Designing a minibinder against a histidine kinase

The starting design is a helical minibinder of 88 residues that rests its first, third and fourth helices against a largely helical surface of a histidine kinase.

Target sequence, possibly a single domain of the kinase: MPQHDATMAFSRPGGEASGRSRSRSRLLDLEHLSRQTMGDRALEQEVLAMFSHHIGAIRDGIAGADEAERRRLAHTLKGSARSVGAFALADCAQRIEVDPFDRASLSRLAALIGEVRDFIAAISR

Starting binder: MSESEALKSYKKIYLENFKKFVEKNKDDPELREIYKIKKPNEQFRMMVKFVRKLLAESEDKETLLALEAILNMTYSEMKKVLDEVLGQ

Predicted complex (target, then binder):
Amino acid sequence: MPQHDATMAFSRPGGEASGRSRSRSRLLDLEHLSRQTMGDRALEQEVLAMFSHHIGAIRDGIAGADEAERRRLAHTLKGSARSVGAFALADCAQRIEVDPFDRASLSRLAALIGEVRDFIAAISR
Amino acid sequence: MSESEALKSYKKIYLENFKKFVEKNKDDPELREIYKIKKPNEQFRMMVKFVRKLLAESEDKETLLALEAILNMTYSEMKKVLDEVLGQ
């Protein structure tokens, strides 16, 4: 299927995971990610490691960025977070894309990024 | 800006950033081997691994921008850029 573009960068909504650990399963929907990678475990591991690096770099750079760059970073994060199933993080990014200087959203973004990175580390050993 | 205008604008930026990354690394033998991979998902996976390897060696701006692009692009978009830079 050389024209199959349904895997990594798309707008298809995914469901949230349920019944796992309380806060961590809501951080990253692993069933969504599995569907996006068609069950390719090696790809999942590589994508999660790359995503963890990506969101760390955004956390470190977004507060010092001007309005245009904050909007760009927030938009990029929203897309990548939806792609991997980090829907709470994507929602927070959406709020920052709308209002790049909302301090509450920026503070929440930093906290969520930390939690998501910790979750990825825990499941990746 | 509207979601449609923002999406169109950012997609152009993502593709250009990825193209610059491929141009910068066009002589890297590993990238050349990745280009030869025929299965799109496997090519994508190996590109992700390659970018992560380069980030572990250096956190330069061009490689960080490529990472952002890859997380927001499709298999066919990646193949098109690779063809443009490495196929000619």

The binder's third helix lies along target A42, L43, E46 and M50. Its fourth stretches from target M50, H53 and H54 across to T76 and S80, while its first meets target R72, H75 and T76. All structures and binding outcomes here come from computation, and none is measured. Each trial mutates the parent sequence, meaning the best design so far, and is judged against it.

Q: Binder N72 hydrogen-bonds to the backbone of target T76 and sits against G79. Is N72M bad news for binding?

A: Yes, predicted binding suffers. The variant cannot be placed reliably on the target, perhaps because methionine lacks the amide that bonds to the backbone.

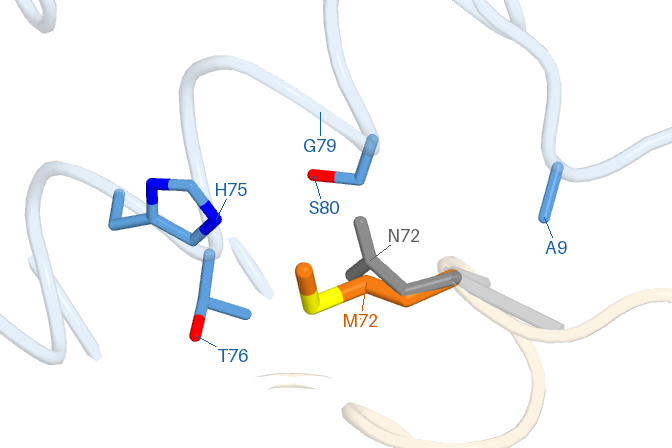
N72M, overlaid on the parent's pose near target T76, G79 and S80, with the old side chain gray, the new one orange and target residues blue. Only one of the repeated predictions is pictured each time, with dashes for its possible hydrogen bonds; the text follows the consensus of the predictions, so the two can differ.

Q: Binder R45 leans on target A42 and L43. Can R45E be regarded as beneficial?

A: No, it is predicted to be highly detrimental. No dependable binding arrangement emerges. The new negative charge may be repelled by nearby target D40 and E46.

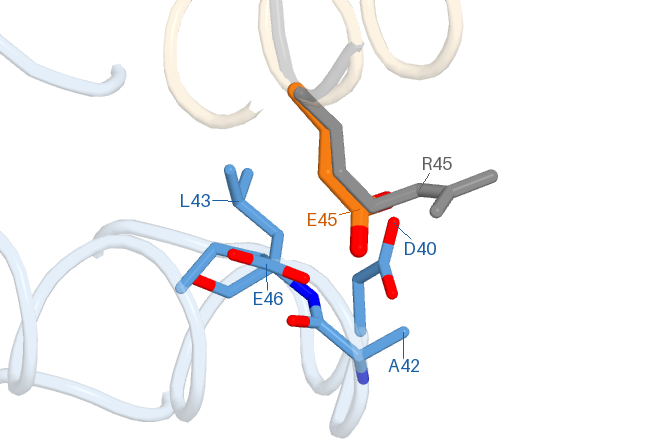
R45E, overlaid on the parent's pose beside target D40, A42, L43 and E46.

Q: R45V puts a small hydrophobic side chain at that same spot by target A42 and L43. Which label fits: beneficial, detrimental or neutral?

A: Neutral, by prediction, so the parent sequence stays. Valine keeps target L43 but loses A42, and binder N72 gains packing against target T76. A positive charge seems dispensable here in this parent.

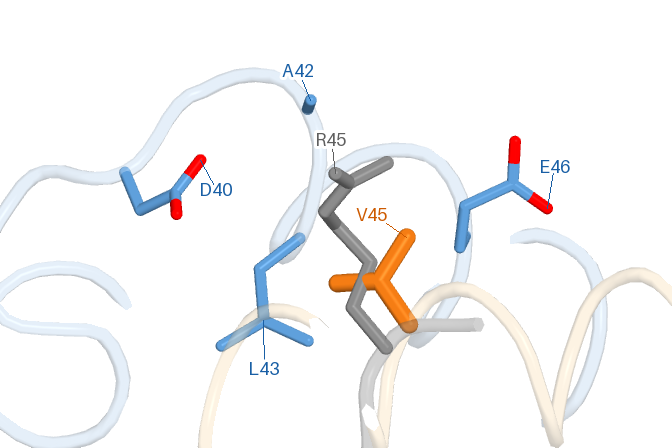
R45V beside target D40, A42, L43 and E46.

Q: Binder L65, in the fourth helix, only grazes target R72. Is L65D bad news?

A: No, it's neutral news for predicted binding, and it is not kept. Aspartate makes no lasting target contact, and leucine probably had little to contribute.

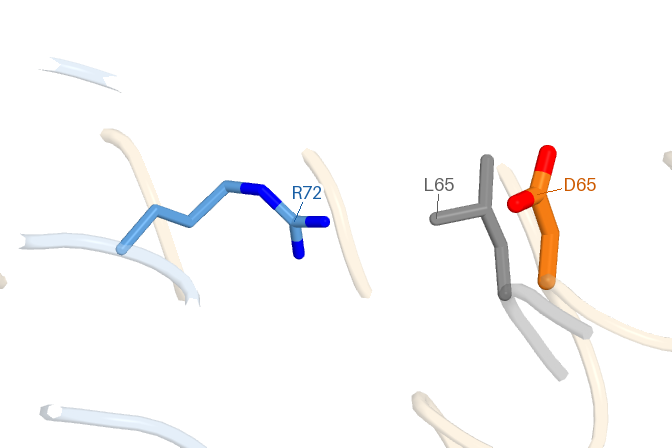
L65D near target R72.

Q: Binder V48 touches target E46 and M50, and binder I70 meets the same methionine from the neighboring helix. Can V48I/I70L be regarded as beneficial?

A: Yes, predicted binding improves greatly, and this becomes the parent sequence. I48 keeps the old contacts and adds target V47, L70 stays on target M50, and binder N41 now meets target L43. The hydrophobic patch is probably filled more snugly, though neither mutation can take the credit alone.

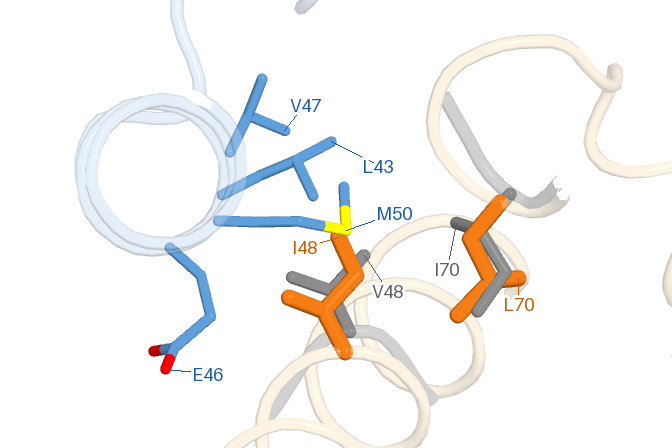
V48I/I70L with target L43, E46, V47 and M50.

Q: Binder K61, in the fourth helix, has no consistent contact with the target. Is K61Y beneficial, detrimental or neutral?

A: Detrimental, with a large predicted loss. Tyrosine finds no regular partner either, so the contacts do not explain the result.

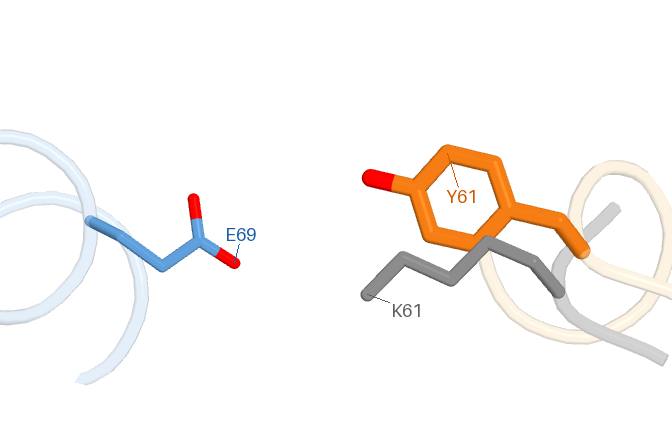
K61Y with target E69.

Q: Binder E68 hydrogen-bonds to target H54, rests against T76 and forms a salt bridge with R72. Is E68D bad news?

A: Yes, modelled binding suffers badly. Aspartate keeps only the bond to target H54. Binder Y10 also loses target R72, and binder Y14 and N72 lose their hydrogen bonds to target T76. The charge is unchanged, so the side chain is likely too short to span the site.

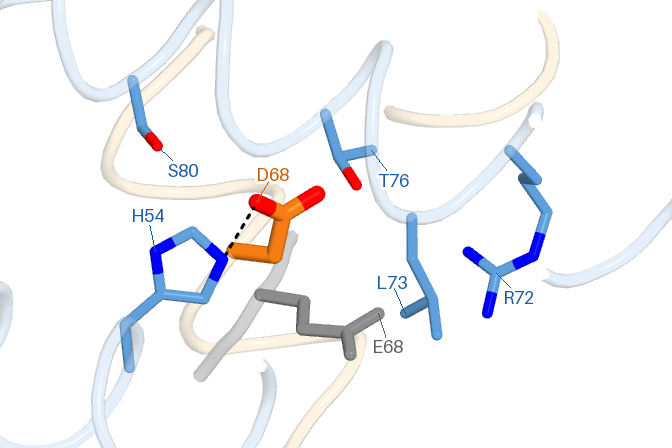
E68D among target H54, R72 and T76.

Q: Binder L55, in the third helix, lies against target H53, while binder L65 brushes target R72. Can L55Y/L65D be considered beneficial?

A: No, the predicted harm is large. Y55 still meets target H53 and D65 holds no contact, but binder I48 loses target V47, binder L67 loses target H54, and binder N72 loses its backbone bond. Since L65D alone is neutral in an earlier parent, suspicion falls on the bulky tyrosine.

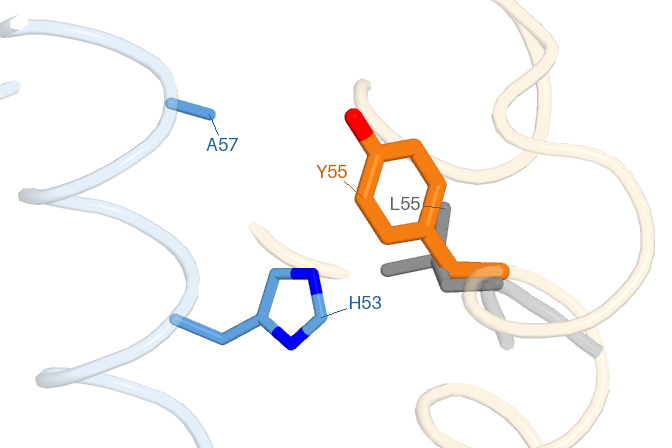
L55Y near target H53 and A57, with the parent overlaid on the new pose.

Q: Binder R52 forms a salt bridge with target E46 and lies across A49 and M50. Which label suits R52A: beneficial, detrimental or neutral?

A: Detrimental, and severely so in the prediction. The variant has no trustworthy placement, plausibly because alanine supplies neither the charge nor the long packing surface of arginine.

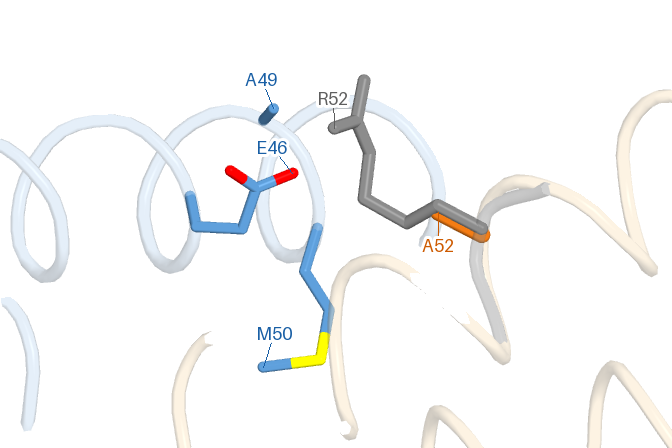
R52A, overlaid on the parent's pose by target E46, A49 and M50.

Q: R52N replaces that same partner of target E46 with a short, polar side chain. Is it bad news?

A: Yes, predicted binding falls sharply. Asparagine hydrogen-bonds to the side chain and backbone of target E46 and touches M50, but binder N41 loses target D40 and L43, and binder I48 loses target V47. Hydrogen bonds apparently cannot replace arginine's charge and reach.

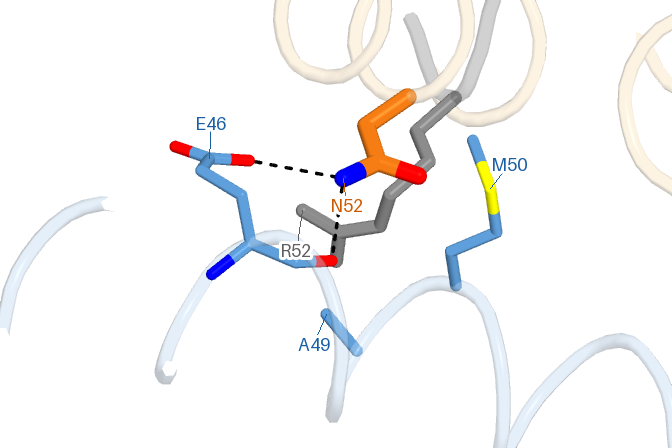
R52N by target E46, A49 and M50.

Q: Binder L7, in the first helix, rests on target H75. Can L7D be regarded as beneficial?

A: Yes, predicted binding improves, and L7D joins the parent sequence. Aspartate only skims target H75 in this model, while binder N72 gains contact with target G79. An acid may suit this neighborhood, which includes target R72 and K78, better than leucine does.

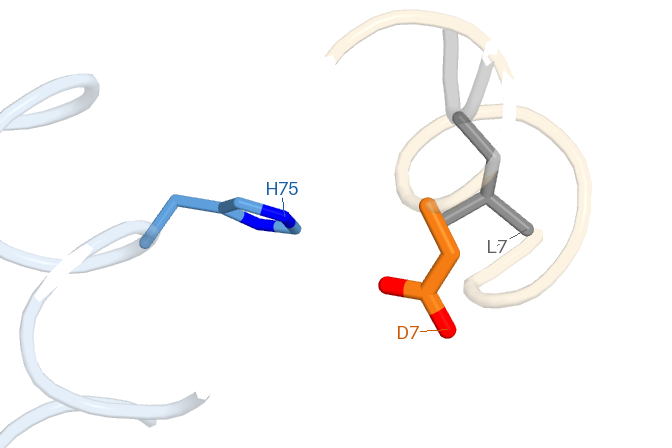
L7D next to target H75.

Q: Binder K49 lies against target E46. Is K49R beneficial, detrimental or neutral?

A: Neutral for computed binding, so lysine stays. Arginine makes the same contact, suggesting that either long, basic side chain serves.

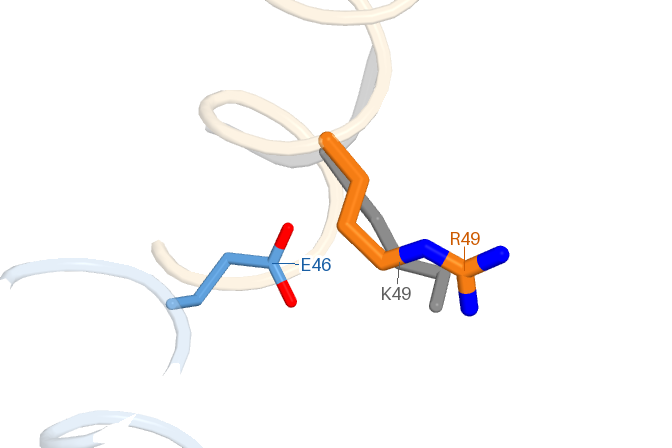
K49R next to target E46.

Q: Binder E3 forms a salt bridge with target K78, and binder R45 now touches target A42, L43 and E46. Is E3I/R45P bad news?

A: Yes, predicted binding suffers greatly. I3 has no stable contact, P45 keeps only target L43, and the binder shifts, with its N41, I48 and L70 losing target L43, V47 and M50, respectively. Proline may distort the third helix and the lost salt bridge may matter too, but this trial cannot separate them.

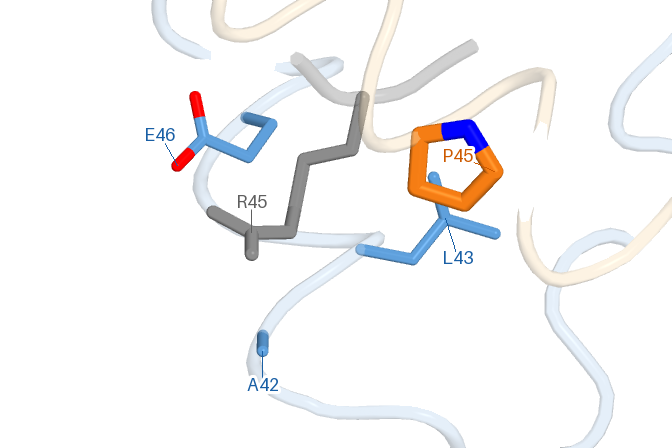
R45P beside target A42, L43 and E46.

Q: R45K keeps a positive charge where arginine meets target A42, L43 and E46. Can it be counted as beneficial?

A: No, it is predicted to be detrimental. Lysine retains those contacts, but binder N41 loses target L43. Given valine's neutral result in an earlier parent, local fit may matter more than positive charge alone.

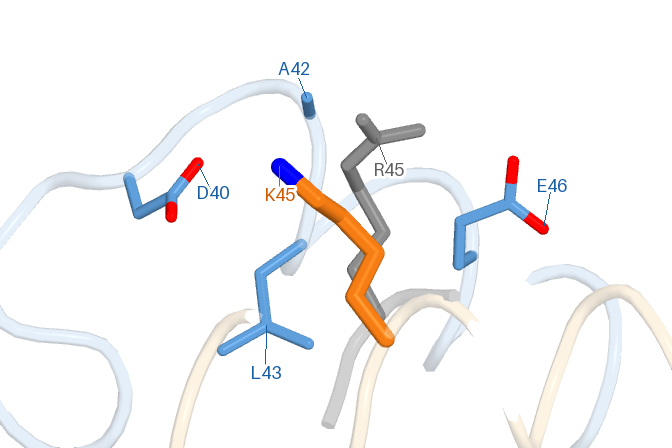
R45K beside target D40, A42, L43 and E46.

Q: Binder L67, in the fourth helix, nestles against target M50, H53 and H54. Which label fits L67E: beneficial, detrimental or neutral?

A: Beneficial for predicted binding, and it enters the parent sequence. Glutamate preserves the packing and adds a hydrogen bond to target H53, while binder R45 gains a salt bridge with target E46. Glutamate's carbon stem probably stands in for leucine, leaving its polar tip to engage the histidine.

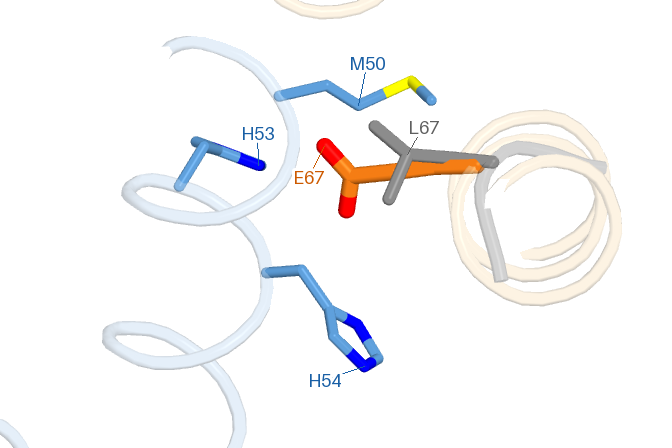
L67E against target M50, H53 and H54.

Q: Binder Y14 hydrogen-bonds to target T76, and binder L65 lightly touches target R72. Is Y14E/L65F bad news?

A: No, it's neutral news in the prediction, and the parent sequence stands. E14 and F65 only graze target T76 and R72, respectively. Binder R45 loses its salt bridge and binder L71 loses target S80. The contacts do not explain why these losses cost so little.

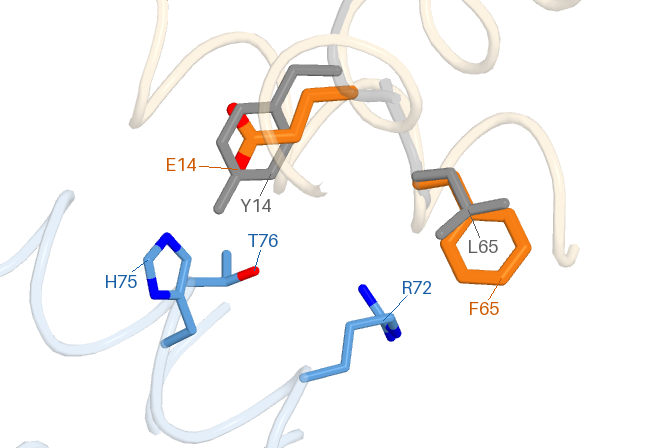
Y14E/L65F near target R72, H75 and T76.

The best design carries L7D/V48I/L67E/I70L and is predicted to bind far better than the start. Its interface is modelled with confidence, and in that model binder D7 hydrogen-bonds to target H75.

Final binder: MSESEADKSYKKIYLENFKKFVEKNKDDPELREIYKIKKPNEQFRMMIKFVRKLLAESEDKETLLAEEALLNMTYSEMKKVLDEVLGQ

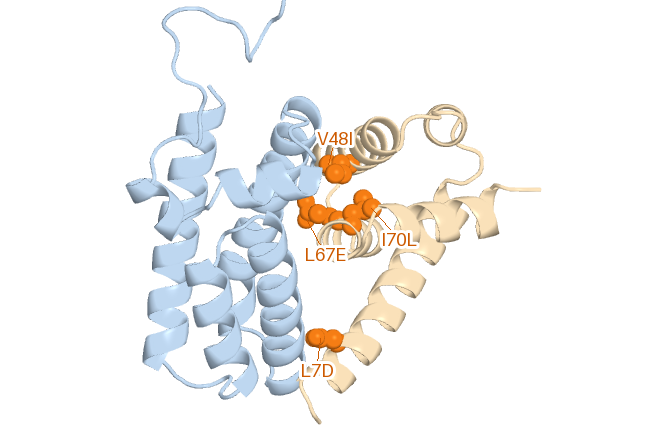
The final complex, with the target pale blue, the binder pale orange and side chains that differ from the start as orange spheres.

The predictions favor a hydrophobic center over target V47 and M50, supplied by binder I48 and L70, tested as a pair, alongside L71. Around it they favor polar side chains with the right reach: arginine at binder position 52 for target E46, glutamate at 68 for target H54 and R72, and asparagine at 72 for the backbone of target T76. Acids also do well beside the target's histidines, with binder E67 at H53 and binder D7 at H75. Binder position 49 accepts lysine or arginine, and position 65 appears tolerant.

The predictions argue against shortening binder R52 or E68, replacing binder N72 with methionine, or putting glutamate or lysine at binder position 45. They also disfavor K61Y, for unclear reasons, and the combinations L55Y/L65D and E3I/R45P. On this surface, keeping a charge is often not enough, as the side chain also appears to need the length and shape to fit among its neighbors.